# Fitting a minibinder to a helix of ribosomal protein bL9c

A helix whose exposed face mixes hydrophobic and polar side chains sets a binder two tasks: cover the hydrocarbon, and replace the water that is stripped from the polar groups in between. This site on the large ribosomal subunit protein bL9c, from Rhodymeniophycidae, is such a surface. Valine, isoleucine and leucine sit among asparagine, threonine and lysine, with a loop alongside.

The target sequence: MKKKTLIILKKTNFNIGQKGELLKVSKGYAFNYLIPQNIADLATSGRLKHFQTLKKVREEKLQVSKIKANTILLNLQSIKKISIYKKSSDKQQIFGRVQEKEIINEILSYTGYQFDKKQINIPDIKSNGSYVVNINVLNTTKTNINLNIIPEINQTNI

The starting design, a helical minibinder of 86 residues: SEEEEQERRKQEVKRELEGLKEQLKRVKERIRRGRRGGAHREIIRLANRVNQIMDEYPEEVKSRESMRLVIQALLLAQELFKMLMQ

Predicted complex (target, then binder):
């Protein structure tokens, strides 16, 4: 008959679990290996309360991060489209490239939020027309904005 | 002292967060009364200021009371964005 005891891992161990994880293990494994090797601590009532406090703090930080990302997402969704004016040929091919900085500046104007170039993915744009810009708001939060490339006024006559 | 100045900054951040939350509540009341003029831009300004405070004053926001105010303000901003999109 094996008696079990509750321990808290002090270090992530791929064979056992992650740092801070509560585990029930045999007393022999706990007292002859895990605790003496500083891999785990016995889960006393005080350590359980401390662990539960740390878990709650981690969950709150994750919740705040998700709420922040969704708020930025909803702000971005107020943008119907971004329009960028480029010099174009008679065949509607643009001169030069559409840069992430141009899109970042338009988003800043509409939302007051400054994105980094790493957060913006644009297609390879060679002509006037409608495109989609992908925006990474935070790690897992992504959205799209419509992008129109419009010829400048002074290109009407050939 | 350094500790007194840090505590003063924490209280100032908390008071600003309380004020931002109250301003969002006033915008909600305006929208409910049908006064939508300028509401969208004001929600953007208020929500962005909450986010800016989190980025600029991360140590001052760590208290549970300030984090709760941030959560409440941002959730209210989300509600208001949704109200204006319908």
């Amino acid at each position: 008959m094996k008696k079990k005891t509750l321990i808290i891992l002090k270090k992530t161990n791929f064979n056992i679990g992650q740092k801070g994880e509560l585990l029930k293990v045999s007393k022999g494994y706990a007292f002859n290996y895990l605790i003496p090797q500083n891999i785990a601590d016995l889960a006393t009532s005080g350590r359980l309360k401390h662990f539960q406090t740390l878990k709650k703090v981690r969950e709150e930080k994750l919740q705040v991060s998700k709420i922040k990302a969704n708020t930025i997402l909803l702000n971005l969704q107020s943008i119907k489209k971004i329009s960028i004016y480029k010099k174009s040929s008679d065949k509607q091919q643009i001169f030069g490239r559409v840069q992430e900085k141009e899109i970042i500046n338009e988003i800043l104007s509409y939302t007051g939020y400054q994105f980094d170039k790493k957060q913006i993915n644009i297609p390879d744009i060679k002509s006037n027309g409608s495109y989609v810009v992908n925006i990474n708001v935070l790690n897992t939060t992504k959205t799209n904005i419509n992008l129109n490339i419009i010829p400048e006024i002074n290109q009407t006559n050939i | 002292s350094e500790e007194e100045e840090q505590e003063r900054r924490k209280q100032e951040v908390k008071r600003e967060l309380e004020g931002l939350k109250e301003q969002l509540k006033r915008v909600k009341e305006r929208i409910r009364r049908g006064r939508r003029g300028g509401a969208h831009r004001e929600i953007i300004r208020l929500a962005n200021r909450v986010n800016q405070i989190m980025d600029e004053y991360p140590e001052e926001v760590k208290s549970r009371e300030s984090m709760r105010l941030v959560i409440q303000a941002l959730l209210l901003a989300q509600e208001l964005f949704k109200m204006l999109m319908q």

All structures here are modeled, and every verdict on binding is a prediction computed from them, not a measurement.

The binder meets the target with two helices. Its helix 4 lays M67, I71, L74, L75, Q78, F81, K82 and M85 along the target helix, from V64 to Q77. Its helix 2 brings H40, I44, N48, N51 and D55 to a flanking strip made of target K68, N75, S78 and T111. Each mutant is built on, and compared with, the best design so far, which I call the reference. At the outset that is the starting design.

## 1. Q78W

With Q78W on helix 4, the mutant is predicted to bind far worse. The reference glutamine hydrogen-bonds to the backbone of target I67 and to N70 and T71, while resting against target N70, T71 and L74. Its slim amide can both donate and accept hydrogen bonds, whereas tryptophan offers one donor on a broad, rigid ring. The mutant cannot be placed reliably on the target, so lost bonding and poor fit are inferences.

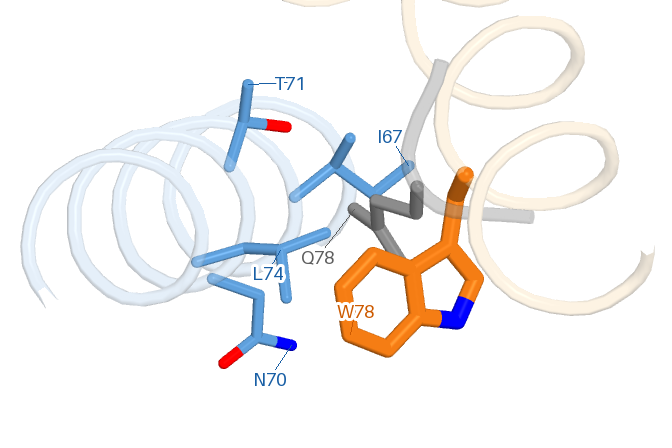
Q78W beside target I67, N70, T71 and L74, with the old side chain in gray, the new one in orange and target residues in blue. In every panel, a dashed line is a polar contact in that particular model; the text counts only contacts that most of the models share.

## 2. L74F

L74F, also on helix 4, is predicted to be harmless, with no real gain. The binder's leucine lies against target I67 and K68. Phenylalanine keeps both and reaches T71 too, but the salt bridge from binder D55 to target K68 disappears. The gain and loss may cancel, and the reference keeps its leucine.

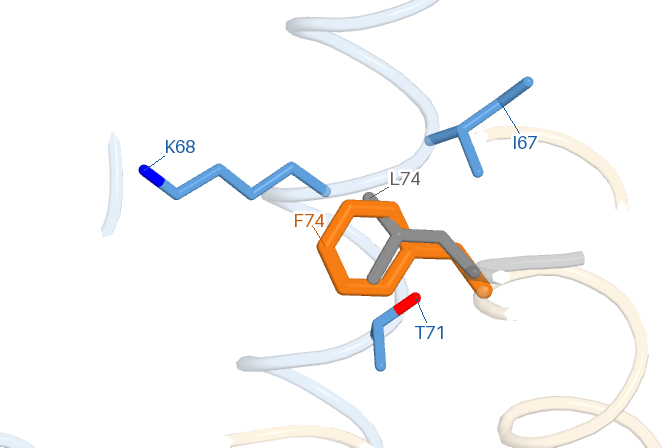
Binder L74F with target I67, K68 and T71.

## 3. L75V

The predicted effect of L75V, one residue along, is strongly negative. Leucine here helps cover target I67, and with valine no dependable complex emerges. Valine is shorter and branches next to the backbone, so it may fall short of I67 or sit less comfortably in the helix. Leucine stays.

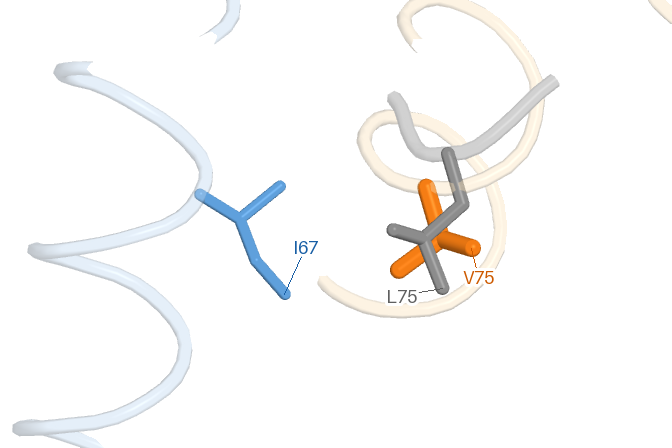
Binder L75V next to target I67.

## 4. A47H

On helix 2, A47H is predicted to diminish binding sharply. Alanine only grazes target T71, and the histidine mutant has no well-defined docking. A light contact need not mean spare room: my reading is that the chains come too close here for an imidazole ring. The mutation is dropped.

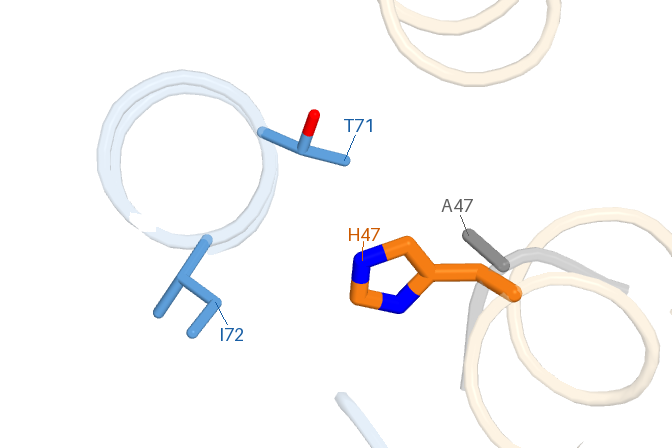
Binder A47H near target T71 and I72.

## 5. Q78K and M85Y

Together, Q78K and M85Y are predicted to be very harmful. In the reference, Q78 bonds to target I67, N70 and T71, and M85, near the end of helix 4, leans on target L74 and Q77. The mutant yields no trustworthy arrangement to compare. Lysine cannot accept a hydrogen bond and tyrosine is less pliable than methionine, so either or both could be responsible. Neither is kept.

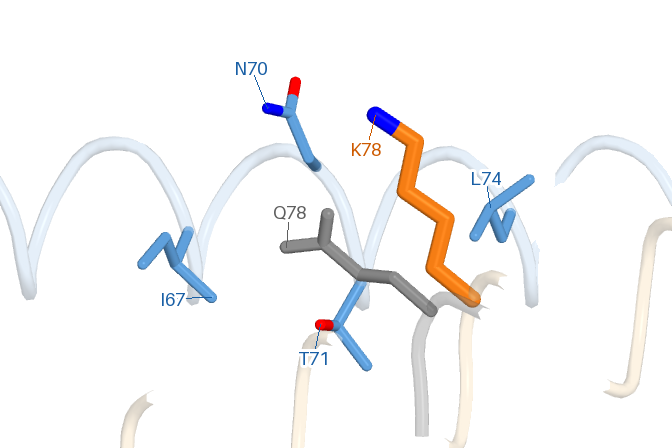
Binder Q78K among target I67, N70, T71 and L74.

## 6. Q78K and F81L

Pairing Q78K with F81L gives a mutant predicted to bind much worse. The reference ring at 81 covers target L74 and N75, and leucine offers less surface for that job, although the mutant's placement is too uncertain to inspect. Suspicion falls on Q78K, which both double mutants share, but it is never tested alone. The reference is unchanged.

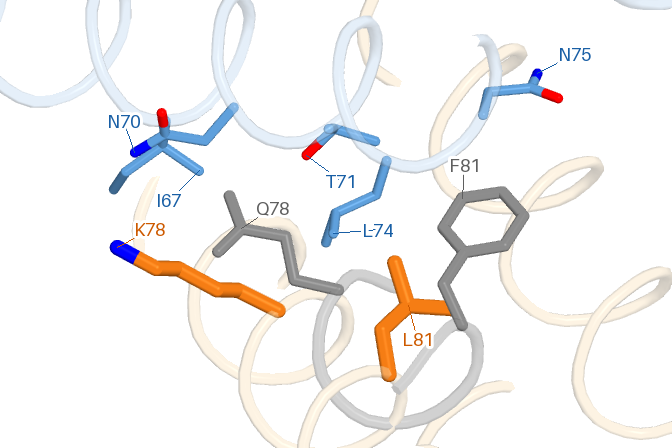
Binder Q78K and F81L with target I67, N70, T71, L74 and N75.

## 7. Q78P

For Q78P, the predicted effect is large and negative. Proline has no amide side chain to offer target I67, N70 and T71, and it lacks the backbone NH that a helix relies on. No convincing bound arrangement appears, plausibly because the mutation both removes the hydrogen bonds and distorts helix 4. Glutamine remains.

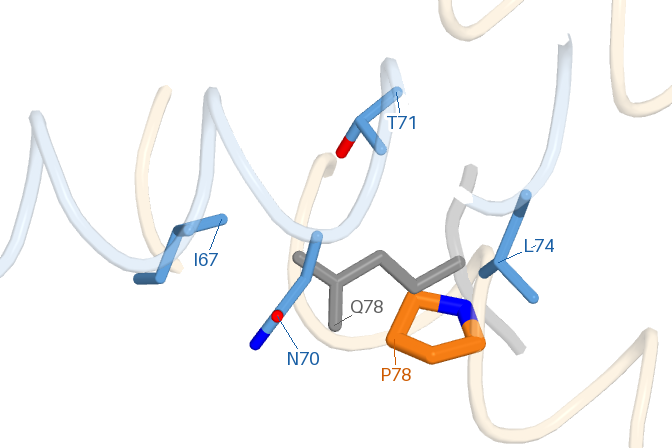
Binder Q78P facing target I67, N70, T71 and L74.

## 8. M67I

M67I, early in helix 4, is predicted to boost binding and enters the reference. Methionine sits against target V64, while isoleucine just brushes V64 and E60. The contacts do not explain the gain. A less flexible side chain may cost less to order, but that is conjecture.

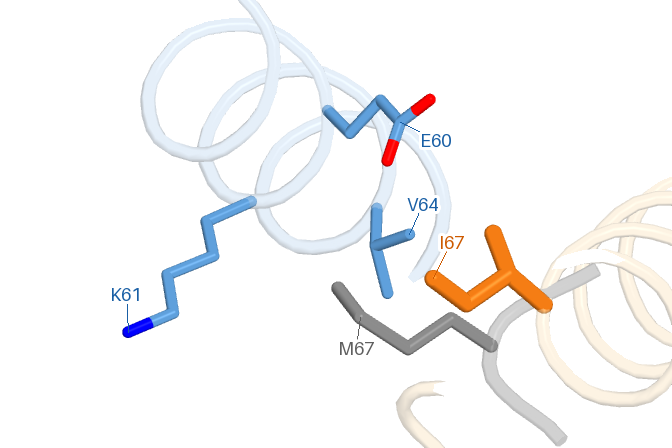
Binder M67I near target E60, K61 and V64.

## 9. I44V

The helix 2 mutant I44V is predicted to bind better, and it becomes the reference. Isoleucine touches target N75 and T111. Valine, one carbon smaller, keeps only T111, and binder H40 also loses its contact with target S78. Since contacts are only lost, they give no direct reason for the result. Perhaps less hydrocarbon suits a spot beside the polar N75.

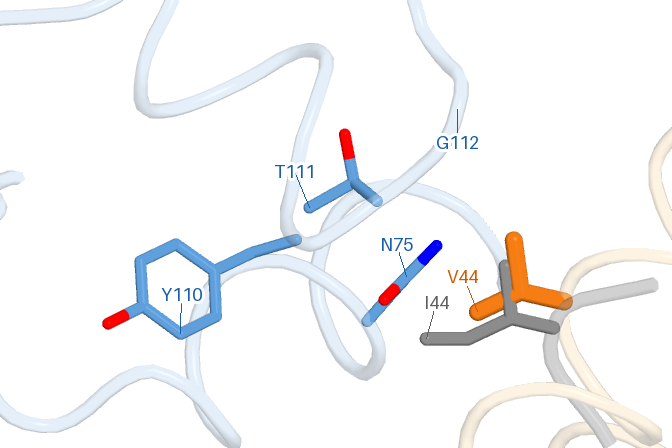
Binder I44V with target N75, Y110, T111 and G112.

## 10. L74T

L74T is predicted to be severely harmful. The binder's leucine meets target I67 and K68, whose long aliphatic stem can serve as a hydrophobic surface. With threonine, the binder finds no clear seat. Since phenylalanine is tolerated here, the position seems to need a sizeable nonpolar side chain, and leucine is retained.

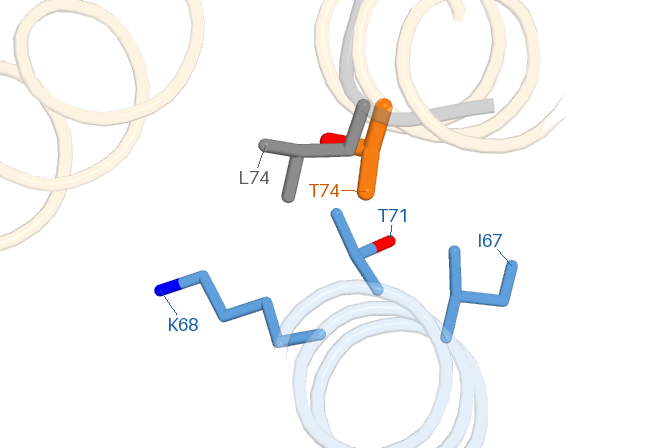
Binder L74T beside target I67, K68 and T71.

## 11. A77S

Predicted binding is essentially unchanged by A77S on helix 4. Alanine and serine both make only glancing contact with target T71. The added hydroxyl appears to fit without gaining a hydrogen bond to the target, so alanine stays in the reference.

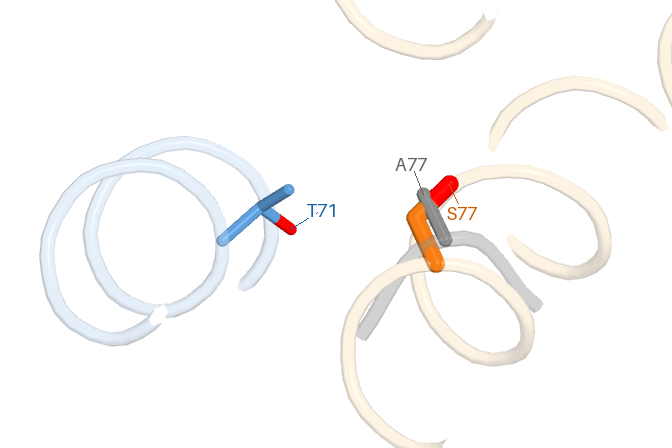
Binder A77S next to target T71.

## 12. K82F

A steep fall in binding is predicted for K82F. On helix 4, the lysine lies against target L74, presumably through its methylene chain, whereas phenylalanine holds no consistent contact with the target. A flexible chain can probably reach where a rigid ring cannot. Greater hydrophobicity is of little use if the side chain misses its partner, and the lysine is kept.

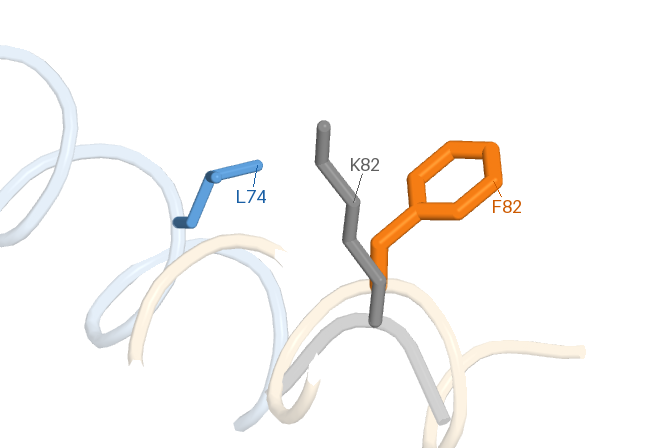
Binder K82F near target L74.

## 13. Q78Y

Q78Y is predicted to diminish binding greatly. Tyrosine's hydroxyl can donate and accept hydrogen bonds, but it sits beyond a ring, probably too far out to replace glutamine's bonds to target I67, N70 and T71. The modeled complex is too uncertain to confirm this. Every replacement tried at 78, alone or paired, fares badly, which suggests that both the reach and the chemistry of glutamine matter.

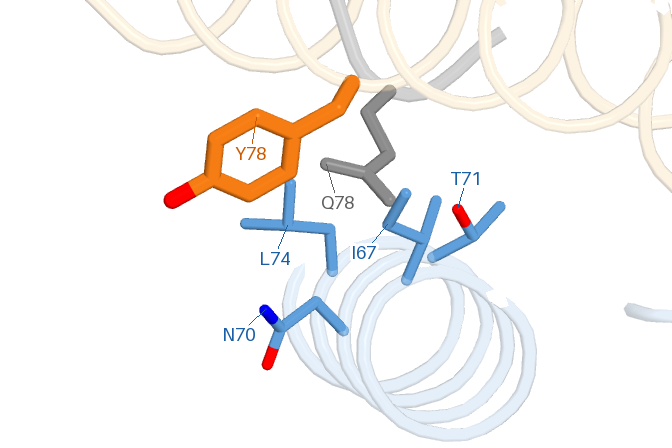
Binder Q78Y among target I67, N70, T71 and L74.

## 14. V44T and N51F

The predicted effect of V44T with N51F, both on helix 2, is positive, and the pair is carried forward. Threonine has nearly the shape of valine and keeps the contact with target T111, while adding a hydrogen bond to target N75. That fits the idea that position 44 suits a compact side chain compatible with a polar neighbor.

Binder N51, which in the current reference hydrogen-bonds to target Y113, gives way to a ring that spreads over target K68, T71 and I72. Binder L74 meanwhile loses contact with K68. The new hydrogen bond and the wider nonpolar cover could each help, and this mutant cannot separate them.

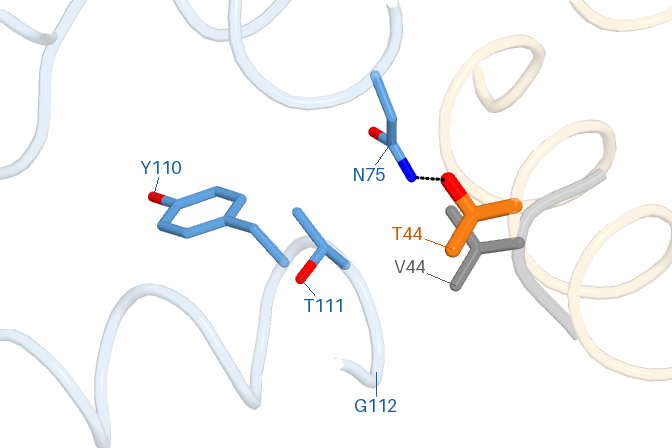
Binder V44T with target N75, Y110, T111 and G112.

## 15. I71Y and F81K

Carrying I71Y and F81K on helix 4, this mutant is predicted to bind far worse. In the reference, I71 spans target V64 and I67, and F81 covers target L74 and N75. The mutant has no reliable docking. Tyrosine may crowd the first patch and lysine may bring an unpaired charge to the second, but their shares of the loss are unknown. Neither is adopted.

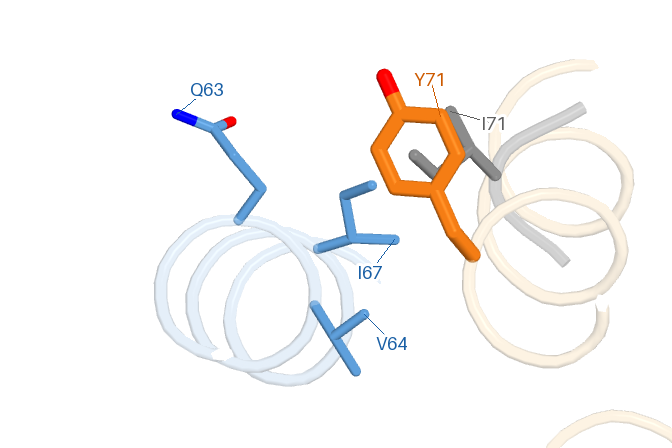
Binder I71Y beside target Q63, V64 and I67.

## What this target wants from a binder

The best design overall is mutant 14: SEEEEQERRKQEVKRELEGLKEQLKRVKERIRRGRRGGAHREITRLANRVFQIMDEYPEEVKSRESIRLVIQALLLAQELFKMLMQ

It differs from the start by I44T, N51F and M67I. It is predicted to bind far better than the starting design, and its interface is modeled with confidence.

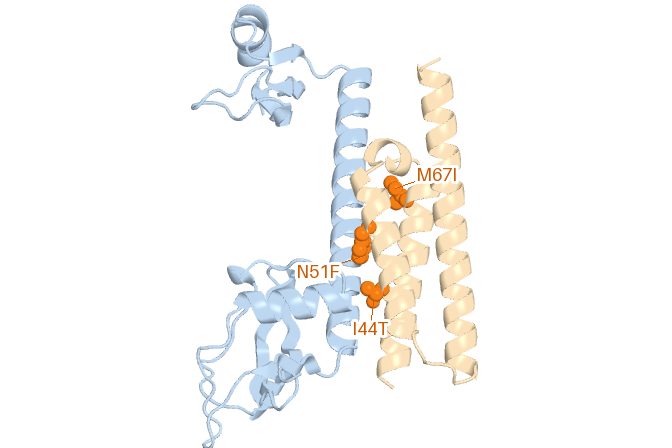
The whole final complex, with the target in pale blue, the binder in pale orange and the side chains that differ from the start as orange spheres.

The predictions favor a polar center surrounded by well-fitted hydrocarbon. That center is binder Q78, whose amide engages target N70, T71 and the backbone of I67. On one side, binder I71 and L74 cover the target's V64 and I67 patch. Position 74 accepts leucine or phenylalanine, 75 prefers leucine to valine, and 67 prefers isoleucine to methionine. On the other side, binder F81 and the flexible K82 meet target L74, while M85 reaches target Q77 and S78. The case for I71, F81 and M85 is less direct, since each is changed only in a double mutant.

On helix 2, the favored combination is a small hydrogen-bonding residue at 44 with an aromatic ring at 51. In the final model, binder H40 also hydrogen-bonds to target N75 and S78, and binder N48 to the backbone of target T111. Binder positions 47 and 77, both close to target T71, do well as alanine, and 77 also tolerates serine.

The predictions argue against replacing Q78, putting short branched residues at 74 or 75, and introducing a ring such as histidine at 47 or phenylalanine at 82.